The target is NADH dehydrogenase subunit N from Mameliella, possibly a single domain of it, and the binder is a nanobody (VHH).

Target sequence: MIRAALLLCAFCASPVLAQEMTLSERLRALSAPAPTDFYEDERQGDLDLIASHAPALFGDDGAVIVMFSGPECGSCGTAWTDLQDMAQAQGVPVRLLDTGEPENAALMQALTLDTLPSYVMRDRLIRGEMPAFVLGRYLAE

Starting nanobody: QLQLVESGGGLVQAGGSMRLSCAASRNIRFLRMGWHRQAPGKQRELVAKIRSTRTKYADSVKGRFTISRDNTKNTVYLQMNSLKVEDTAVYYCAAFDANYNEDYWGQGTQVTVSS

One side of the target site combines the aromatic Phe38 and Tyr39 with a charged helical stretch containing Asp41, Glu42, Arg43 and Asp46. The other includes a strand (Leu125 to Arg127), the loop residues Thr115 and Met130, and a helix bearing Val134 and Tyr138. Residues are numbered sequentially along each chain, not by an antibody scheme.

Every structure and outcome here comes from prediction rather than measurement. Each round modifies the parent sequence, meaning the best design so far, and is compared with it.

## Round 1: Asn99 to Gly

Asn99 in the binder's CDR3 lies against target Ile126 and Met130. Its side chain hydrogen bonds to the backbone of Arg127, and its own backbone to Tyr138. With glycine here, computed binding goes down. The variant cannot be placed reliably on the target, but losing the side chain and loosening the loop are plausible causes.

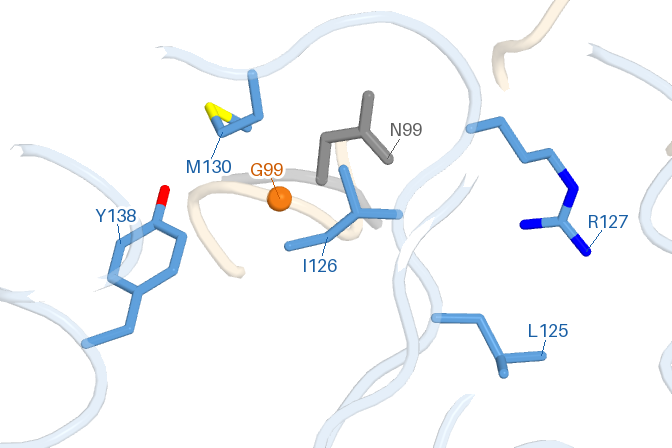
Asn99 to Gly, overlaid on the parent's pose near target Ile126, Arg127, Met130 and Tyr138, with the old side chain gray, the new residue orange and the target blue. Dashes in these pictures mark polar contacts in a single prediction; the text follows the consensus of the predictions, so the two can differ.

## Round 2: Asn99 to Asp

Aspartate keeps the shape of Asn99 but turns the amide facing the target's Arg127 backbone into a carboxylate. The substitution is predicted to be deleterious. No dependable pose emerges, though the result suggests that shape is not enough: aspartate adds a charge and cannot donate a side-chain hydrogen bond.

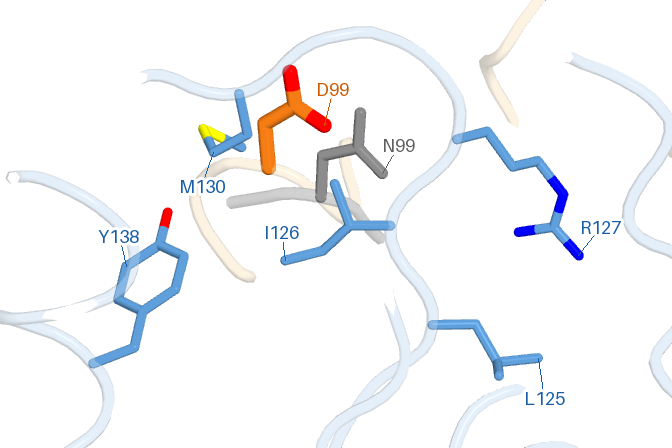
Asn99 to Asp on the parent's pose, with target Ile126, Arg127, Met130 and Tyr138.

## Round 3: Tyr100 to Leu

The next CDR3 residue, Tyr100, rests on target Met130 and is changed to leucine. Predicted affinity is lower. The new contacts are uncertain, but a branched aliphatic group may cover this hydrophobic surface less well than a broad ring.

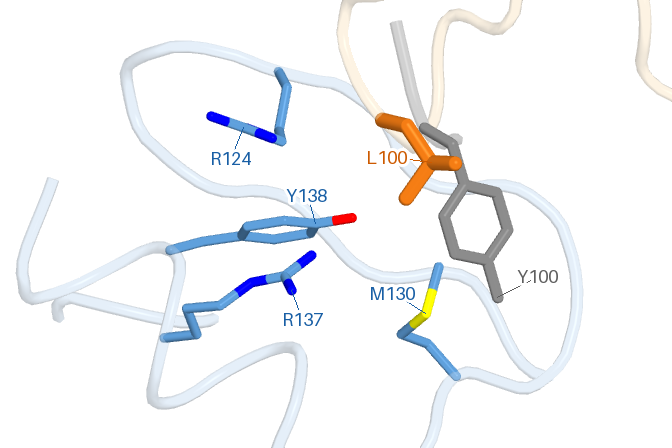
Tyr100 to Leu, with target Arg124, Met130, Arg137 and Tyr138.

## Round 4: Lys49 to Tyr and Asn99 to Glu

Lys49 in CDR2 forms salt bridges with target Asp41 and Glu42 and hydrogen bonds to the Phe38 backbone. It becomes tyrosine, while Asn99, beside the target strand, becomes glutamate. Together they are predicted to destabilize the complex. The pose is unresolved and neither substitution can be singled out, since both remove well-matched polar groups. The starting design remains the parent sequence.

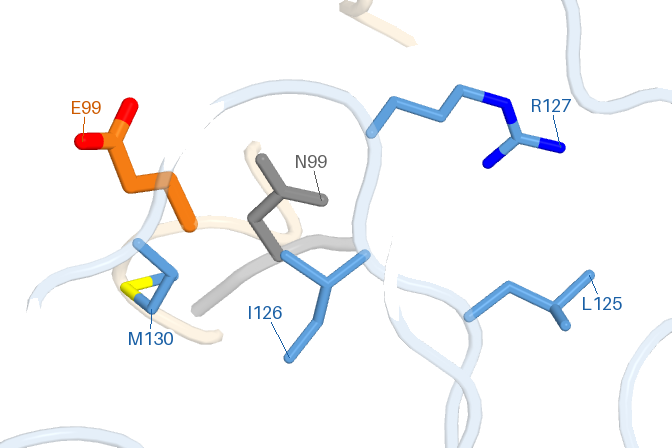
Asn99 to Glu on the parent's pose, with target Leu125, Ile126, Arg127 and Met130.

## Round 5: Phe96 to His

Phe96 in CDR3, which touches target Tyr39 and Arg43, is replaced by histidine. Computed binding goes up sharply, and the variant becomes the parent sequence.

His96 sits against target Thr36 and Tyr39. Binder Asp103 also gains packing and a hydrogen bond to the backbone at Thr36, and framework Trp105 reaches target Pro35. The smaller, more polar ring may let this stretch of the target settle closer.

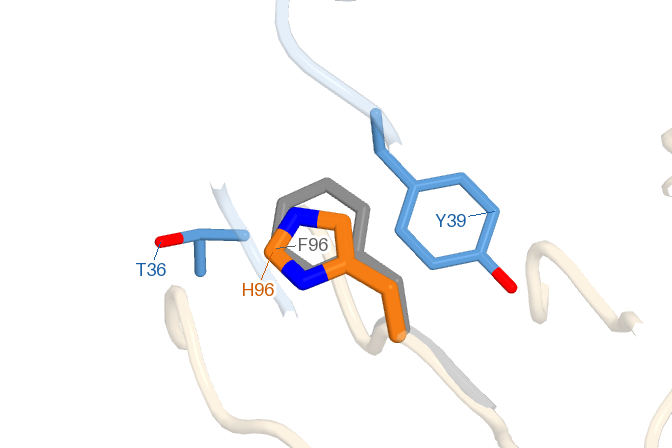
Phe96 to His beside target Thr36 and Tyr39, with the old binder laid onto the new pose.

## Round 6: Arg32 to Ile

Arg32 in CDR1 lies along target Tyr39 and Glu42 and forms salt bridges with Glu42 and Asp46, but it is also near the positive Arg127. Isoleucine here is predicted to stabilize the complex and is carried forward.

The pose shifts, and Ile32 meets target Phe38, Tyr39 and Glu42. Binder Lys49 and Ala94 now touch Phe38, and binder Arg54 pairs with Glu42, while some contacts lapse, including that of His96 with Thr36. Nonpolar packing against the aromatic rings, with less repulsion from Arg127, probably outweighs the lost salt bridges.

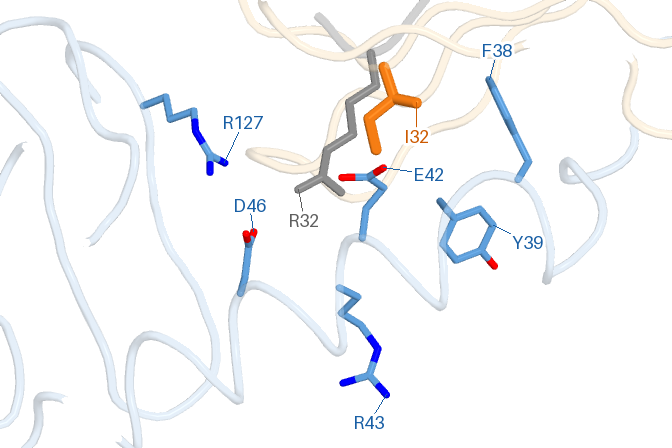
Arg32 to Ile, with target Phe38, Tyr39, Glu42, Asp46 and Arg127.

## Round 7: Arg51 to His

Arg51 in CDR2 likewise pairs with target Glu42 and Asp46 while lying close to Arg127. Changing it to histidine lowers predicted affinity. In an adjusted pose, His51 touches and hydrogen bonds to Glu42, which apparently does not repay the loss of the salt bridges.

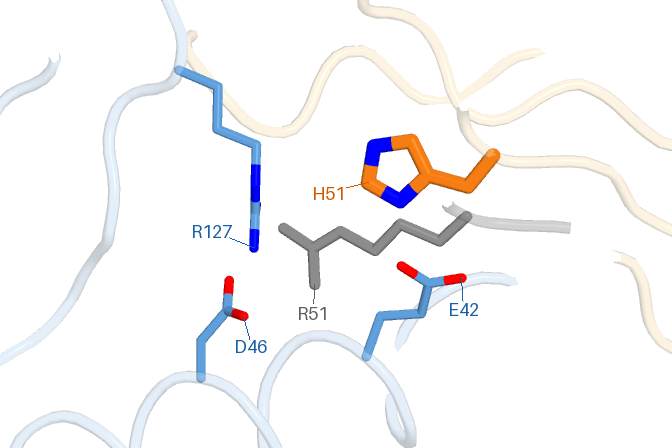
Arg51 to His, with target Glu42, Asp46 and Arg127.

## Round 8: Arg51 to Gln

The same arginine, with its links to target Glu42 and Asp46, is now changed to glutamine. This is predicted to be beneficial, and Gln51 enters the parent sequence.

Gln51 only grazes Glu42 and Arg127. As the binder moves, its Lys49 trades packing against Phe38 for Glu42, Ile32 leaves Phe38, and Phe30 leaves Arg127. Relief of repulsion from Arg127 cannot be the whole reason, since histidine should offer that too. A flexible amide may be easier to accommodate, but the contacts do not settle it.

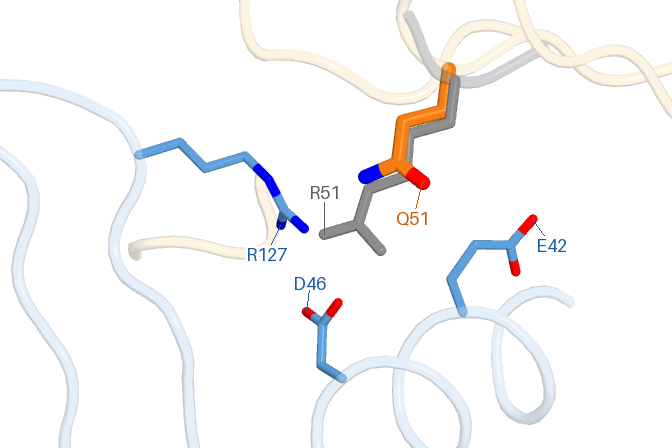
Arg51 to Gln, with target Glu42, Asp46 and Arg127.

## Round 9: Ala95 to Trp

Ala95 in CDR3 makes only glancing contact with target Tyr39. When it becomes tryptophan, computed binding goes down. The large ring finds no consistent partner on the target, although binder Lys49 gains contact with Tyr39. The added bulk may disturb the binder's own loop.

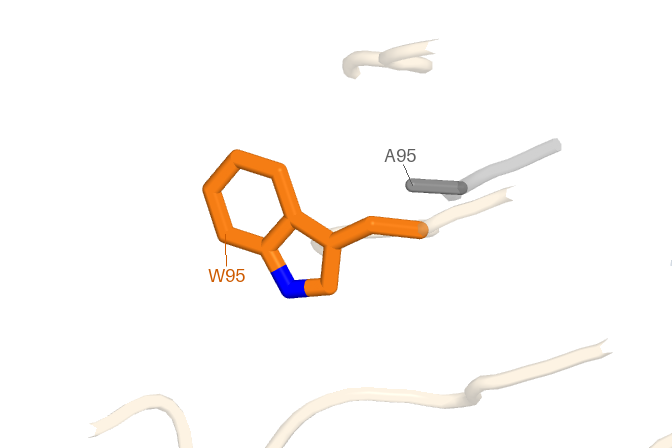
Ala95 to Trp, with no target residue close enough to show.

## Round 10: Lys49 to Phe

Phenylalanine replaces the binder lysine that engages target Asp41, Glu42 and the Phe38 backbone. Predicted affinity is far lower, and the model finds no convincing arrangement of the complex. A nonpolar ring can supply neither the salt bridges nor the hydrogen bond. This suggests a need for positive charge, consistent with the tyrosine variant in round 4.

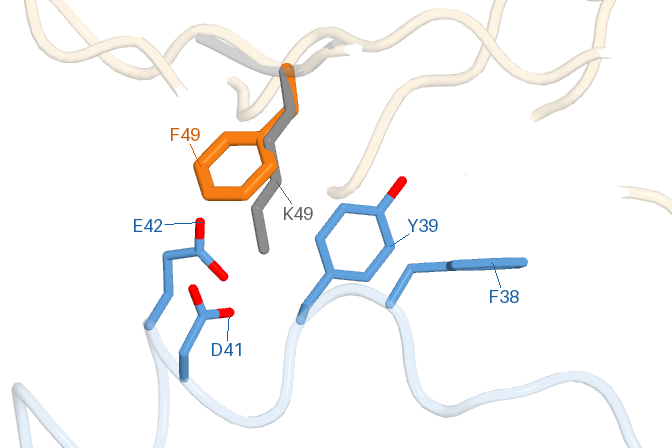
Lys49 to Phe on the parent's pose, with target Phe38, Tyr39, Asp41 and Glu42.

## Round 11: Asp103 to Ala

In the current parent sequence, Asp103 of CDR3 merely brushes target Tyr39. Trimming it to alanine is predicted to destabilize the complex greatly. The pose changes, leaving Ala103 in marginal contact with target Ala34. Direct contacts do not explain so large an effect; the aspartate may help set the shape of CDR3.

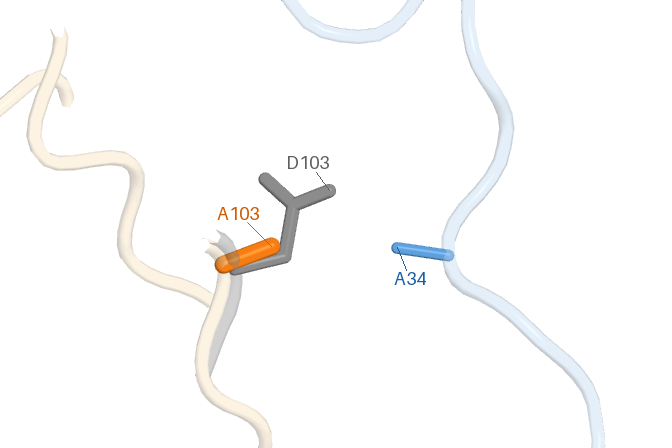
Asp103 to Ala near target Ala34, with the old binder laid onto the new pose.

## Round 12: Asn99 to Trp

Binder Asn99 still lies against target Ile126 and Met130, hydrogen bonded to Arg127 and Tyr138. With tryptophan in its place, computed binding goes down steeply. No pose is trustworthy, but as glycine and aspartate also fare poorly, the position seems to need a compact, neutral amide that can pair with the strand backbone.

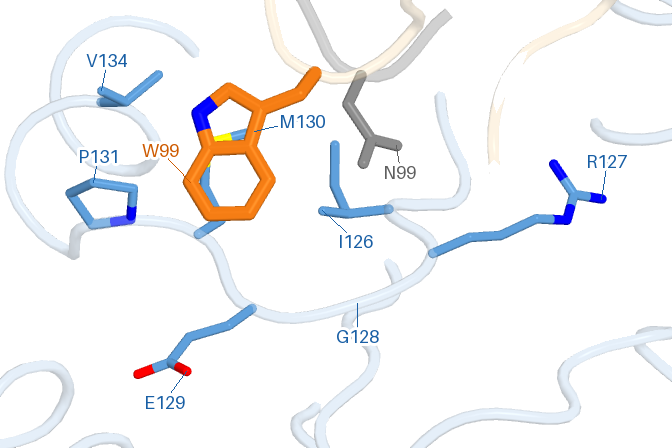
Asn99 to Trp on the parent's pose, with target Ile126 through Pro131 and Val134.

## Round 13: Gln51 to Glu

Binder Gln51, at the edge of contact with target Glu42 and Arg127, becomes the similarly sized glutamate. The substitution is predicted to be strongly deleterious. In the shifted pose, Glu51 presses against Glu42, so repulsion between carboxylates is the likely cause. New contacts from binder Lys49, Ala94 and His96 to target Phe38 do not compensate.

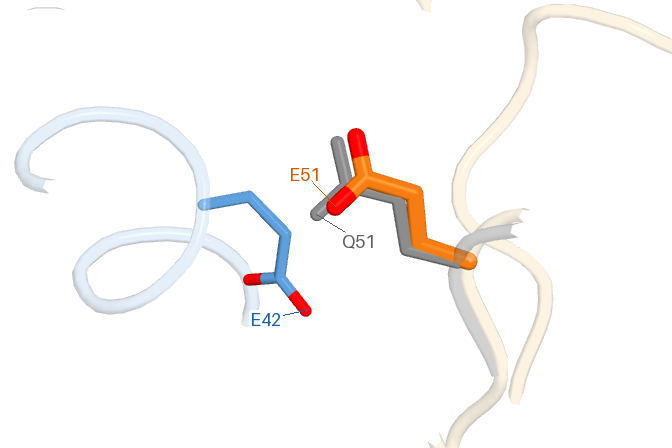
Gln51 to Glu beside target Glu42, with the old binder laid onto the new pose.

## Round 14: Tyr100 to Leu

This substitution recurs in a parent sequence where Tyr100 touches target Val134 as well as Met130. Predicted affinity is again lower. Leu100 keeps Met130 but loses Val134, supporting the idea that the ring's reach matters.

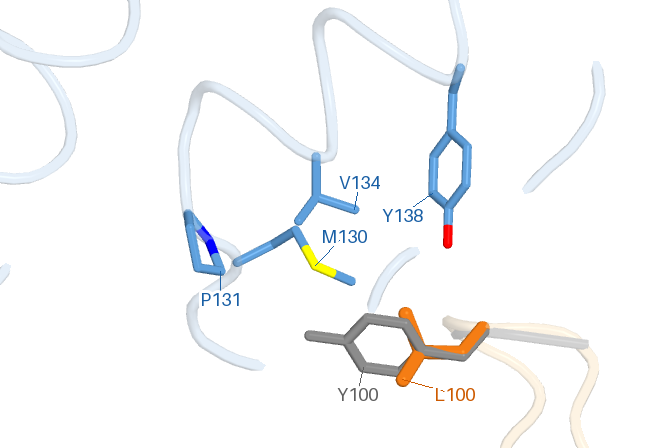
Tyr100 to Leu, with target Met130, Pro131, Val134 and Tyr138.

## Round 15: Asp103 to Tyr

Binder Asp103, with its faint contact to target Tyr39, is enlarged to tyrosine. Computed binding goes down. Yet the repositioned binder adds contacts: Tyr103 lies against target Thr36 and Tyr39, binder His36 and Lys49 engage Tyr39, and Trp105 meets target Pro35. These do not account for the result, and may fail to replace a structural role of the aspartate.

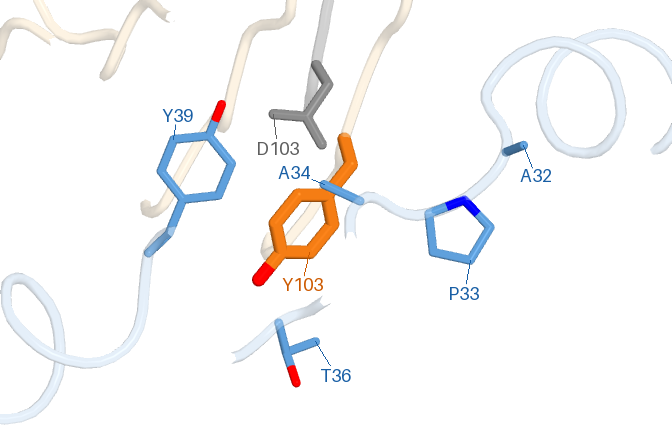
Asp103 to Tyr, with target Ala32, Pro33, Ala34, Thr36 and Tyr39.

## Round 16: Asp103 to Pro

Proline takes the place of the same aspartate near target Tyr39. It is predicted to destabilize the complex severely, and the binder's placement becomes uncertain. Proline restricts the backbone and removes its amide hydrogen, so a distorted CDR3 is plausible.

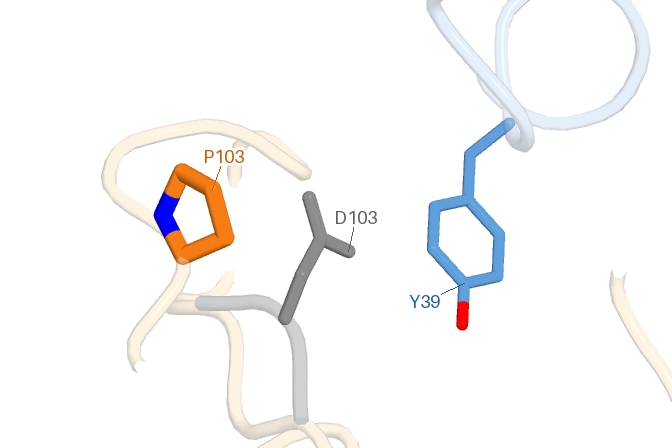
Asp103 to Pro, with target Tyr39.

## Round 17: Gln51 to Arg and Ala98 to Phe

Binder Gln51, which skims target Glu42 and Arg127, returns to arginine, and Ala98 in CDR3, which has no regular target partner, becomes phenylalanine. Predicted affinity is higher, and both substitutions are kept.

In the new pose, Phe98 lies across target Tyr39, Glu42 and Arg43, and Arg51 regains its salt bridges with Glu42 and Asp46. Binder Phe30 returns to Arg127 and Ile32 and Lys49 to Phe38, while Lys49 lets go of Glu42. This design differs from the lower-ranked round 6 design only at position 98, which points to a benefit from the added ring. Whether Arg51 helps alongside it is untested.

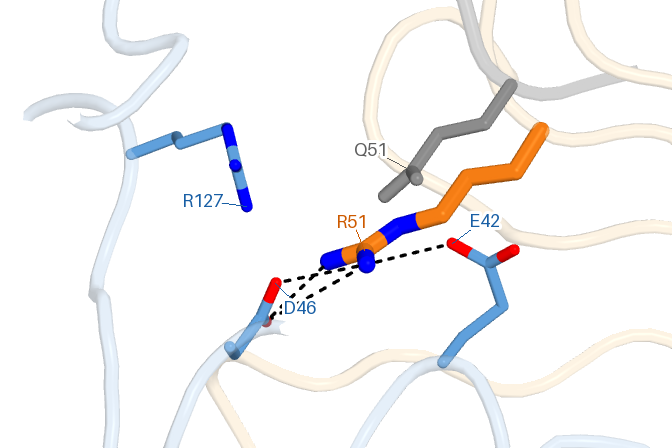
Gln51 to Arg, with target Glu42, Asp46 and Arg127.

## Round 18: Phe98 to Ser

Serine replaces the binder ring that covers target Tyr39, Glu42 and Arg43, with Arg51 left in place. The change is predicted to be deleterious, so Phe98 stays. Ser98 scarcely reaches target Arg127, and the pose shifts, drawing binder Ile32 and Lys49 off Phe38 and Phe30 off Arg127. Phe98 probably both fills space against the helix and steadies the binder's orientation.

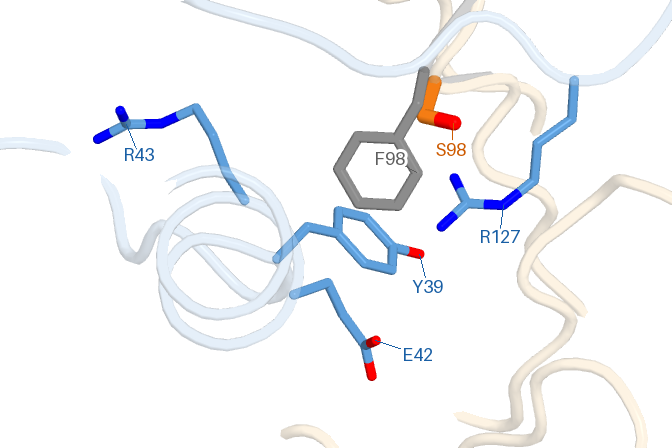
Phe98 to Ser, with target Tyr39, Glu42, Arg43 and Arg127.

## The best design and what the target favors

The round 17 design ranks best, with a confidently modelled interface and far higher predicted affinity than the start. Its net substitutions are Arg32 to Ile, Phe96 to His and Ala98 to Phe.

Final nanobody: QLQLVESGGGLVQAGGSMRLSCAASRNIRFLIMGWHRQAPGKQRELVAKIRSTRTKYADSVKGRFTISRDNTKNTVYLQMNSLKVEDTAVYYCAAHDFNYNEDYWGQGTQVTVSS

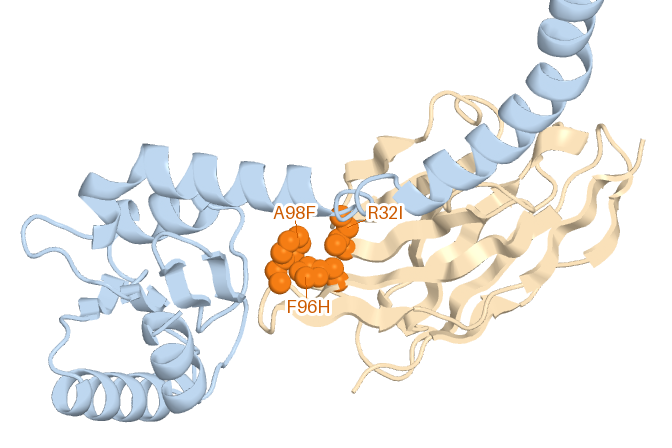
The final complex, with the target pale blue, the binder pale orange and the side chains that differ from the start as orange spheres.

Around target Phe38 and Tyr39, the predictions favor fitted packing from the binder: a branched hydrophobic residue at 32, histidine over phenylalanine at 96, and an aromatic ring at 98. On the Met130 side, they favor the small amide of Asn99 against the strand backbone and a tyrosine at 100 that extends to Val134.

The target's acidic Asp41, Glu42 and Asp46 are met by binder Lys49, Arg51, Arg54 and Lys56. The predictions favor keeping lysine at 49, whereas position 51 accepts arginine or glutamine. They also favor Asp103, although it has little direct contact with the target.

The changes to avoid, by these predictions, are aromatic residues at 49, histidine or especially a negative charge at 51, tryptophan at 95, a small side chain at 98, leucine at 100, and replacement of Asn99 or Asp103.